A nanobody against a NUDIX hydrolase

The surface we are looking at is a patch of helix and neighbouring loops on a NUDIX hydrolase from the Terrabacteria group, where hydrophobic side chains lie among charged ones. The binding effects I describe, like the structures, are computed rather than measured.

Target: MGTKLQTEESVMAIVIYHHEILYIKELIYGMPKFSLPKGHIEDGETKIECAIRECYEETGIILEPSSYVKSLDSYTIKFTNNKLEEVEKKVYPLLFKIMKKEVPKIKEPRILETNFISIEEFVNQCSYDNVKNIILSLMNDI

Starting nanobody: QVQLVETGGGLVQPGGSLRLSCTASGFTISRFHMTWYRQAPGKQRELVAVIDKSGTWTNYTDSVRGRFTISRDNTKNMVYLQMNSLKPEDTAVYYCNVLGRLSWGQGTQVTVSS

Computed backbone of the complex, before any changes:
Amino acid sequence: MGTKLQTEESVMAIVIYHHEILYIKELIYGMPKFSLPKGHIEDGETKIECAIRECYEETGIILEPSSYVKSLDSYTIKFTNNKLEEVEKKVYPLLFKIMKKEVPKIKEPRILETNFISIEEFVNQCSYDNVKNIILSLMNDI
Amino acid sequence: QVQLVETGGGLVQPGGSLRLSCTASGFTISRFHMTWYRQAPGKQRELVAVIDKSGTWTNYTDSVRGRFTISRDNTKNMVYLQMNSLKPEDTAVYYCNVLGRLSWGQGTQVTVSS
Repeated sequence: MGTKLQTEESVMAIVIYHHEILYIKELIYGMPKFSLPKGHIEDGETKIECAIRECYEETGIILEPSSYVKSLDSYTIKFTNNKLEEVEKKVYPLLFKIMKKEVPKIKEPRILETNFISIEEFVNQCSYDNVKNIILSLMNDI
Repeated sequence: QVQLVETGGGLVQPGGSLRLSCTASGFTISRFHMTWYRQAPGKQRELVAVIDKSGTWTNYTDSVRGRFTISRDNTKNMVYLQMNSLKPEDTAVYYCNVLGRLSWGQGTQVTVSS
């Protein structure tokens, strides 16, 4: 009897305006978590389409496809879900650079806060080491 | 085959109104957030309006707020743009699309001239 590994794929939107980054703060099991817009890829959806949709749903910001710069290296996280299943989630970070900054809006109850802040402050506040490391690596190329 | 077809464009005088329609075929729009974009000659395509999949949340670019209304009818698989108080600056080809989709239909021409 083998435990089946569940696999998931998500896109993370890295949205940069000059030296600022678009963040979300969301409530996860009663804990506020500070990170970036991210969500599951839907059937028939490209990674760019997913990033634009998730950014809109979580922050109200509509990314134009022309603001897409590049995909960064994917990373994998492992965890045990509520059903006690082993999950392997692959995350695809996509970089967007925007030329004008709109005021983000909270549209979903699980989102506590969304705004633009300096990249340095984001790195200091980010709840996840893997996300923080991606942004630190990106700062050498921005 | 998946298709979005825009209709309802035409020539109208300043201050006039038009209603654009977008008919989807080959898929159902009920699970998608829908948009209208426009492209004036020599300019980049720009967002005009967005409506959530449920139809309860909408937003507009500043230049059309209060004059244009996006709506949807999921049972008819259609999206609409009611355009009131039209100005020459609204002259463009108008496109309907699924939010984030990278491919575009033919659009419908709206021309506002005195």

Numbering runs sequentially along each chain, without an antibody scheme. At the outset, binder L47, V50 and L99 lie against target I62, and the last two also meet target Y56. Binder H33 and Y37 hydrogen-bond to target E57 and E64 respectively. Every mutation is in the binder, and each mutant is built on and compared with the baseline, our best design so far.

1. Introducing H33→L/D52→E/N59→K sharply decreases predicted affinity. No reliable pose emerges, so we know only what is at stake: binder H33's hydrogen bond to target E57, which leucine cannot make, and binder D52's bonds to target Y56 and K107.

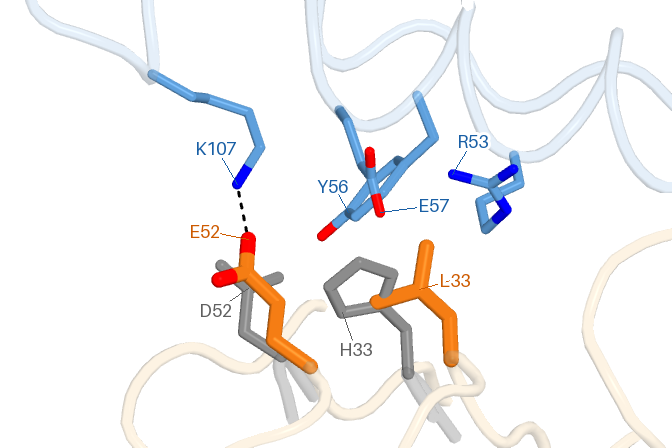
H33→L/D52→E near target Y56, E57 and K107, with old side chains gray, new ones orange and target residues blue. Only one of the repeated predictions is pictured each time, with dashes for its possible hydrogen bonds; the description keeps to bonds found in a majority of the models.

2. Incorporating V50→L/W57→D/R101→K is expected to boost affinity, and this becomes our baseline. In CDR2, leucine keeps valine's contacts with target Y56 and I62. Aspartate gives up tryptophan's packing and takes over the salt bridge to target K107 from binder D52. In CDR3, lysine only grazes target E49, where arginine had a salt bridge. Fuller packing and better charge pairing in CDR2 may explain the gain, but we cannot divide the credit.

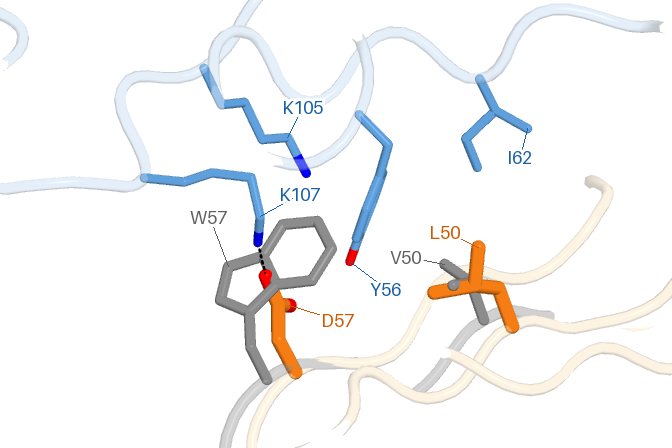
V50→L/W57→D with target Y56, I62 and K107.

3. With K53→D/L99→I, the binder is predicted to bind far less readily. Position 53 loses its faint contact with target E57. Isoleucine at 99 keeps target Y56 but loses I52, perhaps because it branches closer to the backbone. Binder Y37's hydrogen bond to target E64 also goes.

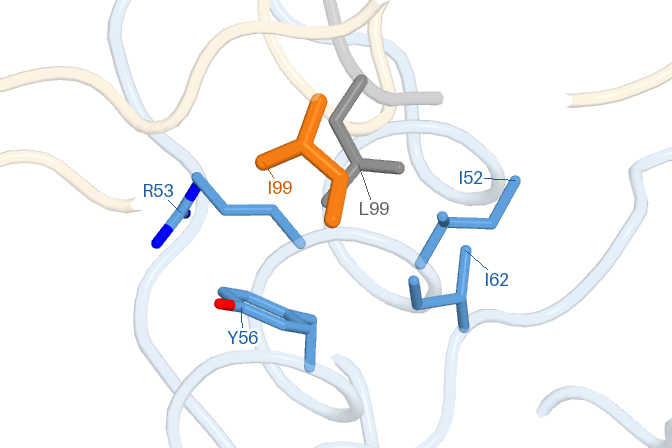
L99→I with target I52 and Y56.

4. Introducing D52→E/D57→M/L102→F greatly lowers predicted affinity. Glutamate bonds to target Y56 and K107, and phenylalanine adds target I48 to the contact with P65. Methionine, though, makes no lasting contact. The new interactions apparently cannot replace the aspartate at 57.

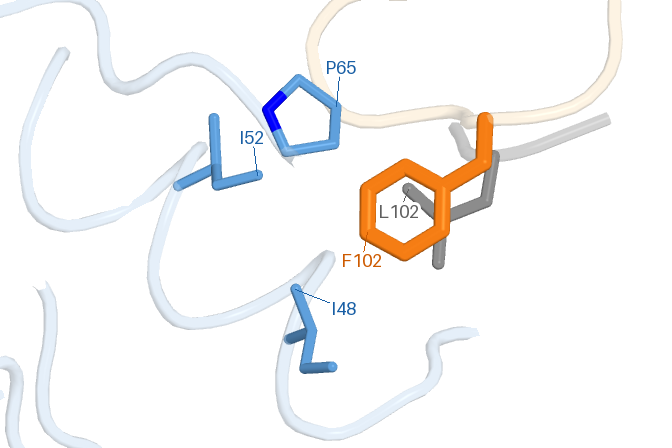
L102→F with target I48 and P65.

5. Incorporating L50→V/D57→R should, by the prediction, reduce affinity steeply. Valine still touches target Y56 and I62, but arginine puts a positive charge beside target K107. Repulsion is a plausible cost, even with binder D52 recovering its salt bridge there.

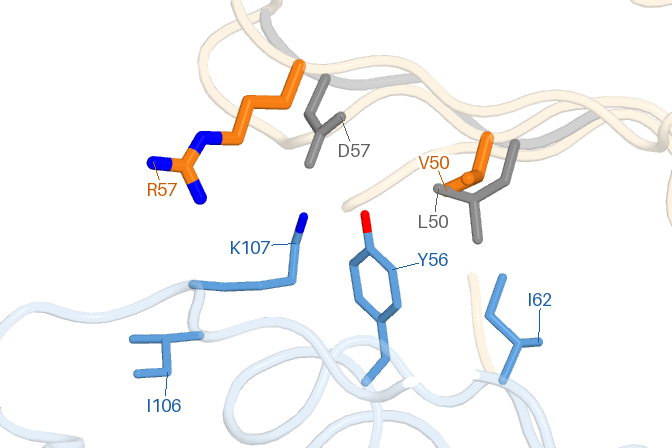
L50→V/D57→R with target Y56, I62 and K107.

6. Make L50→Y/L102→Q, and the modelled binder binds less readily. Both positions keep their partners, target Y56 and I62 for tyrosine and P65 for glutamine, while binder N59 loses target I62. More polar side chains may suit these hydrophobic spots less well.

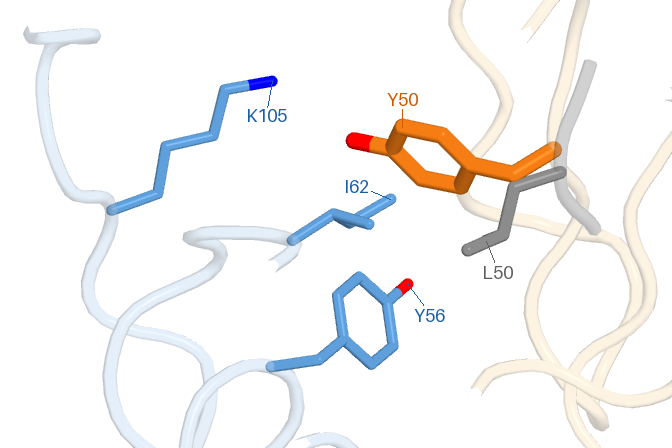
L50→Y with target Y56 and I62.

7. Introducing K53→Y/N59→Q leaves predicted affinity about the same, so the baseline stays. Tyrosine finds no stable partner. Glutamine keeps target I62 and adds a hydrogen bond to the backbone of target G60. Notice that an extra bond need not bring a gain.

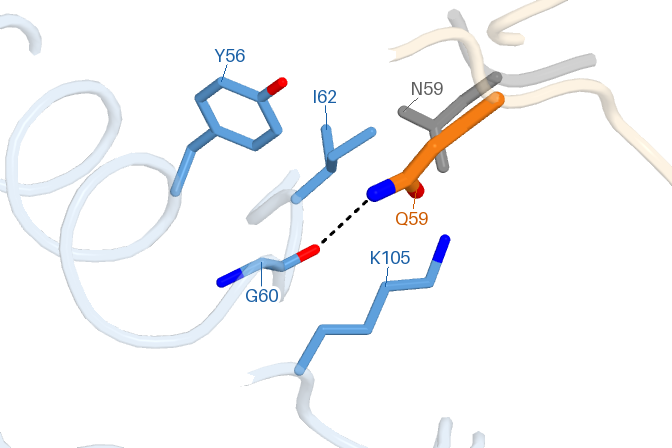
N59→Q with target G60 and I62.

8. Incorporating N59→R/G100→D is expected to cut affinity severely. Arginine also reaches the target G60 backbone, but leaves I62 and sits near target K105. Where glycine only brushed the surface, aspartate presses against target E49 and R53, close to E45. Each mutation thus brings like charges together, a likely penalty.

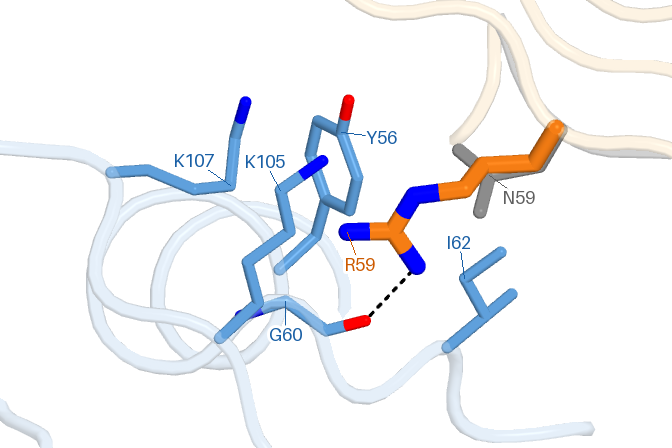
N59→R with target G60, I62 and K105.

9. Given D57→Q/N59→W/G100→R, the binder is predicted to bind much less readily, and its placement is uncertain. Glutamine removes the charge that paired with target K107, and arginine adds bulk near target E49 and I52. We cannot separate these effects from tryptophan's.

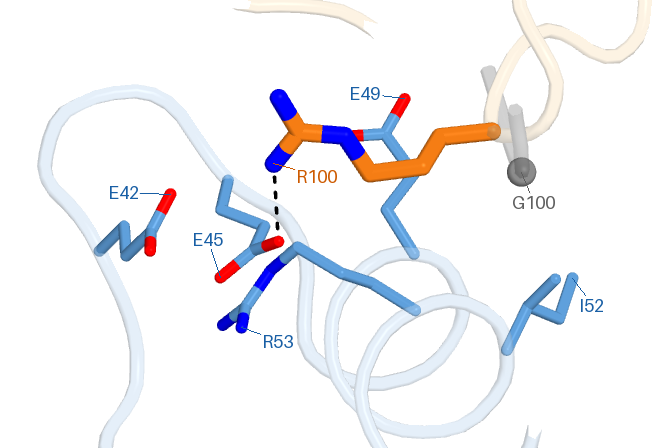
G100→R with target E45, E49 and I52.

10. Introducing F32→Y/N59→W increases predicted affinity and gives us a new baseline. Position 32, in CDR1, has no steady contact before or after. Tryptophan offers target I62 a broader nonpolar face than asparagine, and binder D57 gains a hydrogen bond to target Y56. That packing may help, though tyrosine could contribute indirectly. Tryptophan alone probably does not explain the previous mutant's loss.

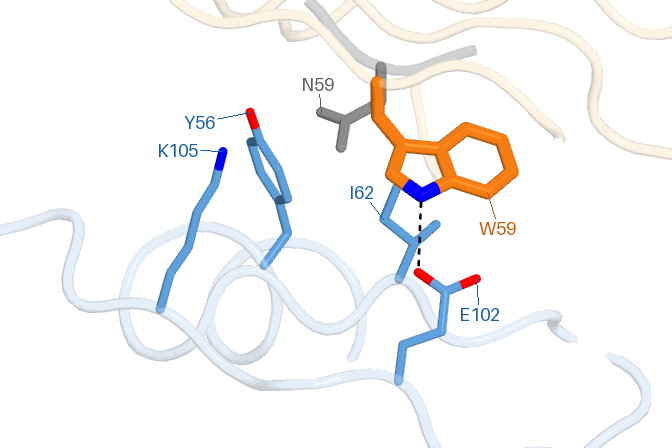
N59→W with target Y56 and I62.

11. Incorporating D52→F/L99→Y/K101→E is expected to reduce affinity drastically, with no dependable pose. Aromatic rings replace two smaller side chains resting on target Y56. Binder K101, which in this baseline forms a salt bridge with target E49, becomes an acid that might repel it.

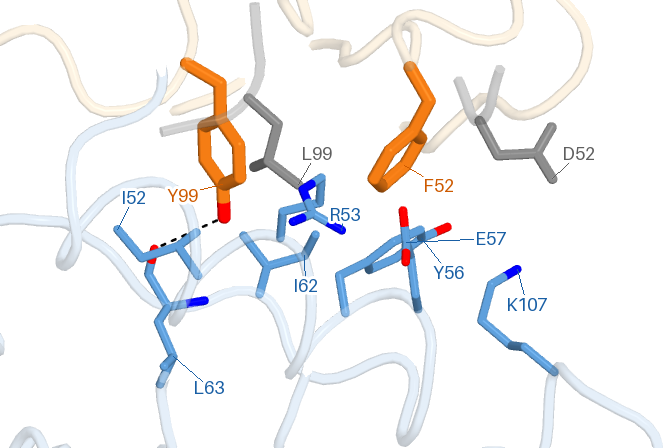
D52→F/L99→Y with target I52, Y56 and K107.

12. With S54→G/L102→I, the binder is predicted to bind more readily, and we carry both forward. Neither serine nor glycine holds a contact, and isoleucine rests on target P65 as leucine did. The contacts leave this gain unexplained; loop shape may matter.

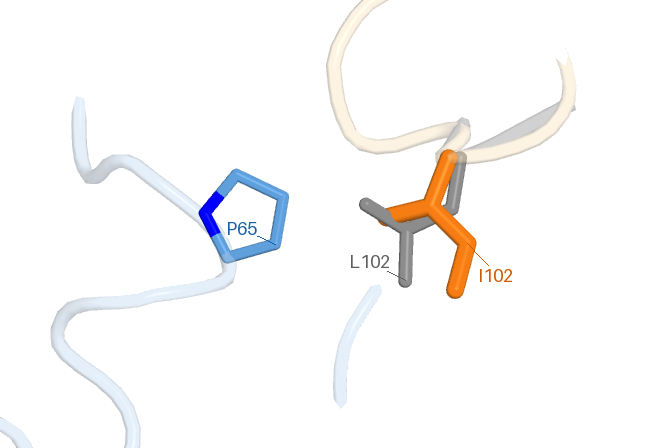
L102→I with target P65.

13. Introducing H33→R/G100→I strongly decreases predicted affinity, and no trustworthy pose remains. Histidine had fitted against target Y56 and bonded to E57. Arginine could pair with that acid but may be too long, while isoleucine may crowd the space beside target E49 and I52.

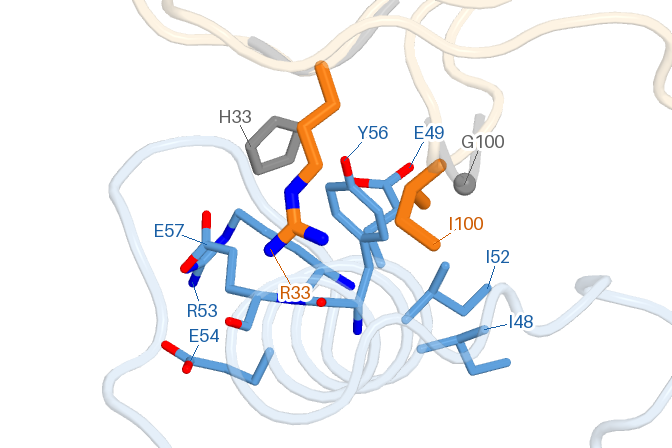
H33→R/G100→I laid onto the earlier design's pose, with target E49, I52, Y56 and E57.

14. Incorporating D52→W/D57→N is predicted to lower affinity heavily, leaving the pose unresolved. Tryptophan is far bulkier than the aspartate that lay against target Y56. Asparagine keeps aspartate's shape without its charge, so neither position can now offer target K107 a salt bridge.

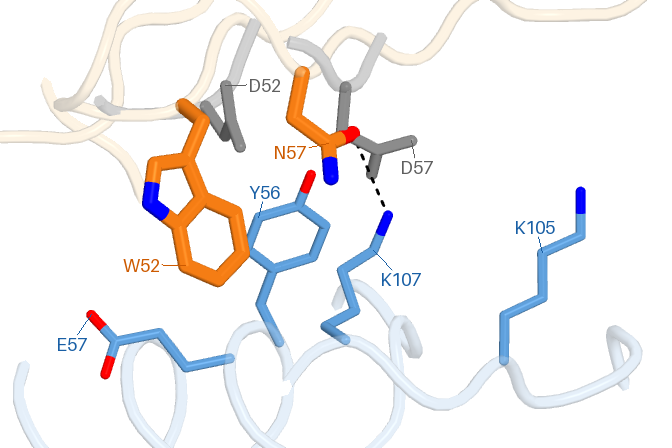
D52→W/D57→N with target Y56 and K107.

15. Make L50→F/L99→G/G100→R, and the binder is expected to bind far less readily. Without a convincing pose, we can only infer why. Glycine removes the side chain that covered target I52 and Y56, while positions 50 and 100 both grow and may not fit.

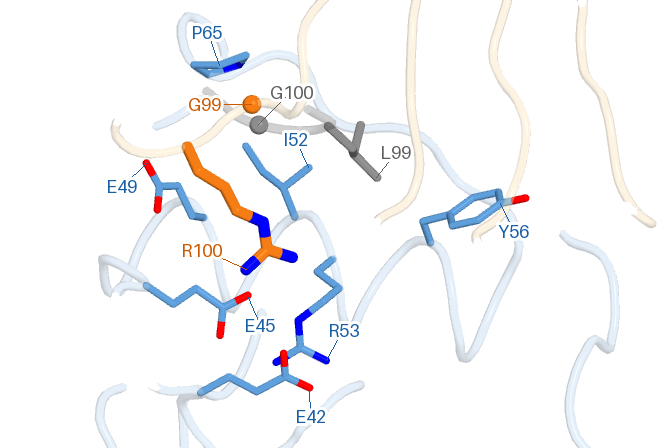
L99→G/G100→R laid onto the earlier design's pose, with target E49, I52 and Y56.

16. Introducing H33→G/G100→Y causes a large drop in predicted affinity, again with no reliable placement. Histidine's contacts with target Y56 and E57 go with its side chain, and a ring replaces the glycine that skimmed target E49, I52 and P65. Either could be responsible.

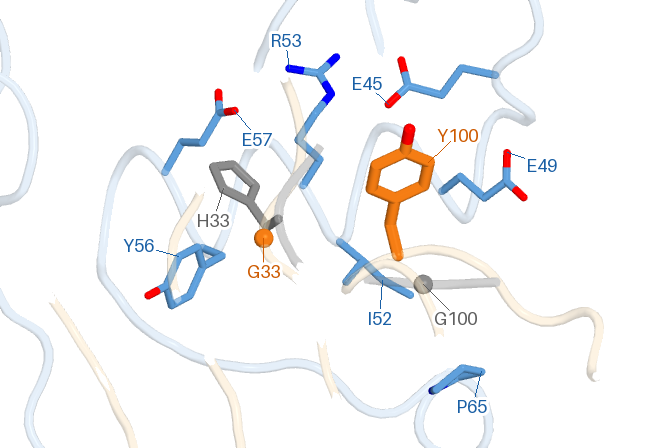
H33→G/G100→Y with target E49, I52, Y56 and E57.

17. Incorporating D52→S/W59→R/L99→A is expected to weaken binding greatly, and the pose is in doubt. Serine and alanine offer less surface to target Y56, and arginine replaces the ring on target I62 with a charged group. Together they probably strip away much of the central packing.

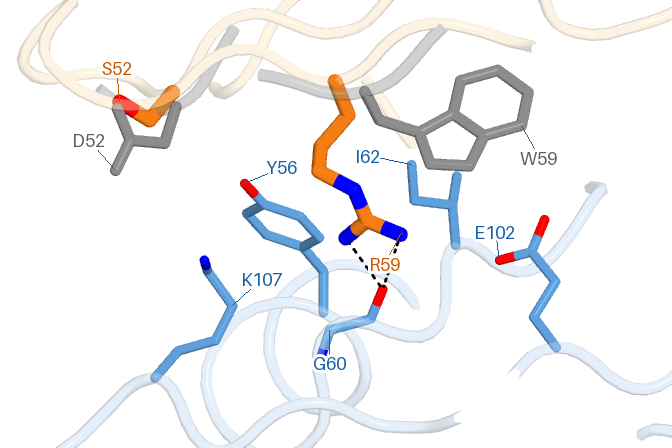
D52→S/W59→R with target Y56 and I62.

18. With D57→P/L99→Y, the binder is predicted to bind much less readily. Tyrosine keeps target I52 and Y56, adds I62 and bonds to the L63 backbone. Proline loses aspartate's bonds to target Y56 and K107, although binder D52 picks them up. That loss, or a distorted CDR2, may outweigh the added contacts.

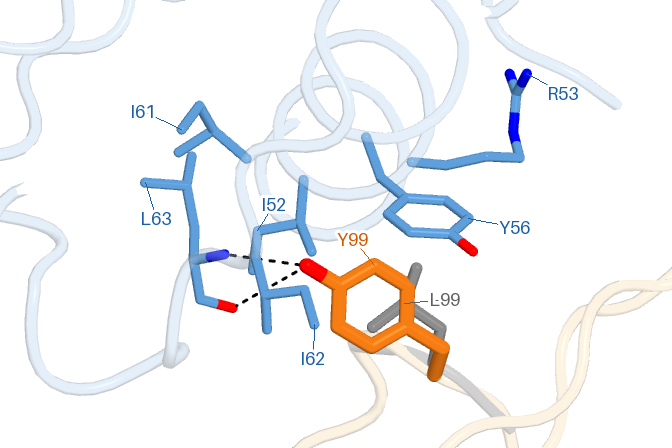
L99→Y with target I52, Y56, I62 and L63.

Our best design is therefore mutant 12, carrying F32→Y/V50→L/S54→G/W57→D/N59→W/R101→K/L102→I. It is predicted to bind far better than the starting nanobody, with a confidently modelled interface.

Final nanobody: QVQLVETGGGLVQPGGSLRLSCTASGFTISRYHMTWYRQAPGKQRELVALIDKGGTDTWYTDSVRGRFTISRDNTKNMVYLQMNSLKPEDTAVYYCNVLGKISWGQGTQVTVSS

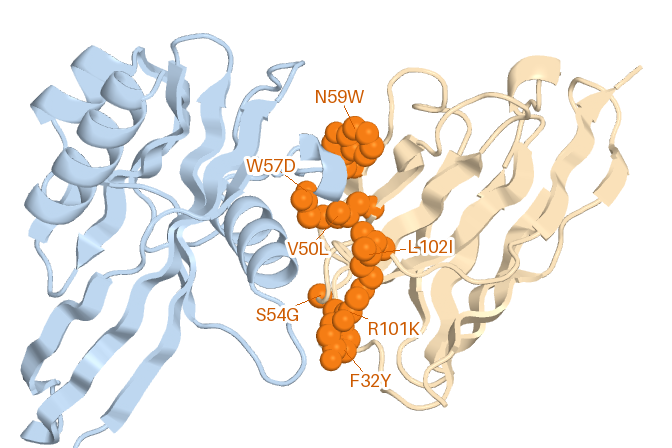
The final complex, target pale blue and binder pale orange, with side chains that differ from the start as orange spheres.

So what does this target want? Remembering that the mutations always come in groups, we can say the predictions favor a hydrophobic centre: binder L47, L50 and W59 over target I62, L99 against target I52 and Y56, and I102 on target P65.

Around it, they favor matched polar partners. Binder D57 serves both target Y56 and K107, with the small D52 also against Y56. Binder H33 hydrogen-bonds to target E57, and binder Y37 to target E64. Binder K101 pairs with target E49, and the final model adds salt bridges from binder K53 to target E57 and from binder D62 to target K100.

The predictions argue against positive charge at binder positions 57 and 59, near the target's lysines, and against any of the side chains tried in place of binder G100. Every mutant replacing binder H33, D52, D57 or L99 also fares far worse, so keep those, even when a substitute makes more contacts.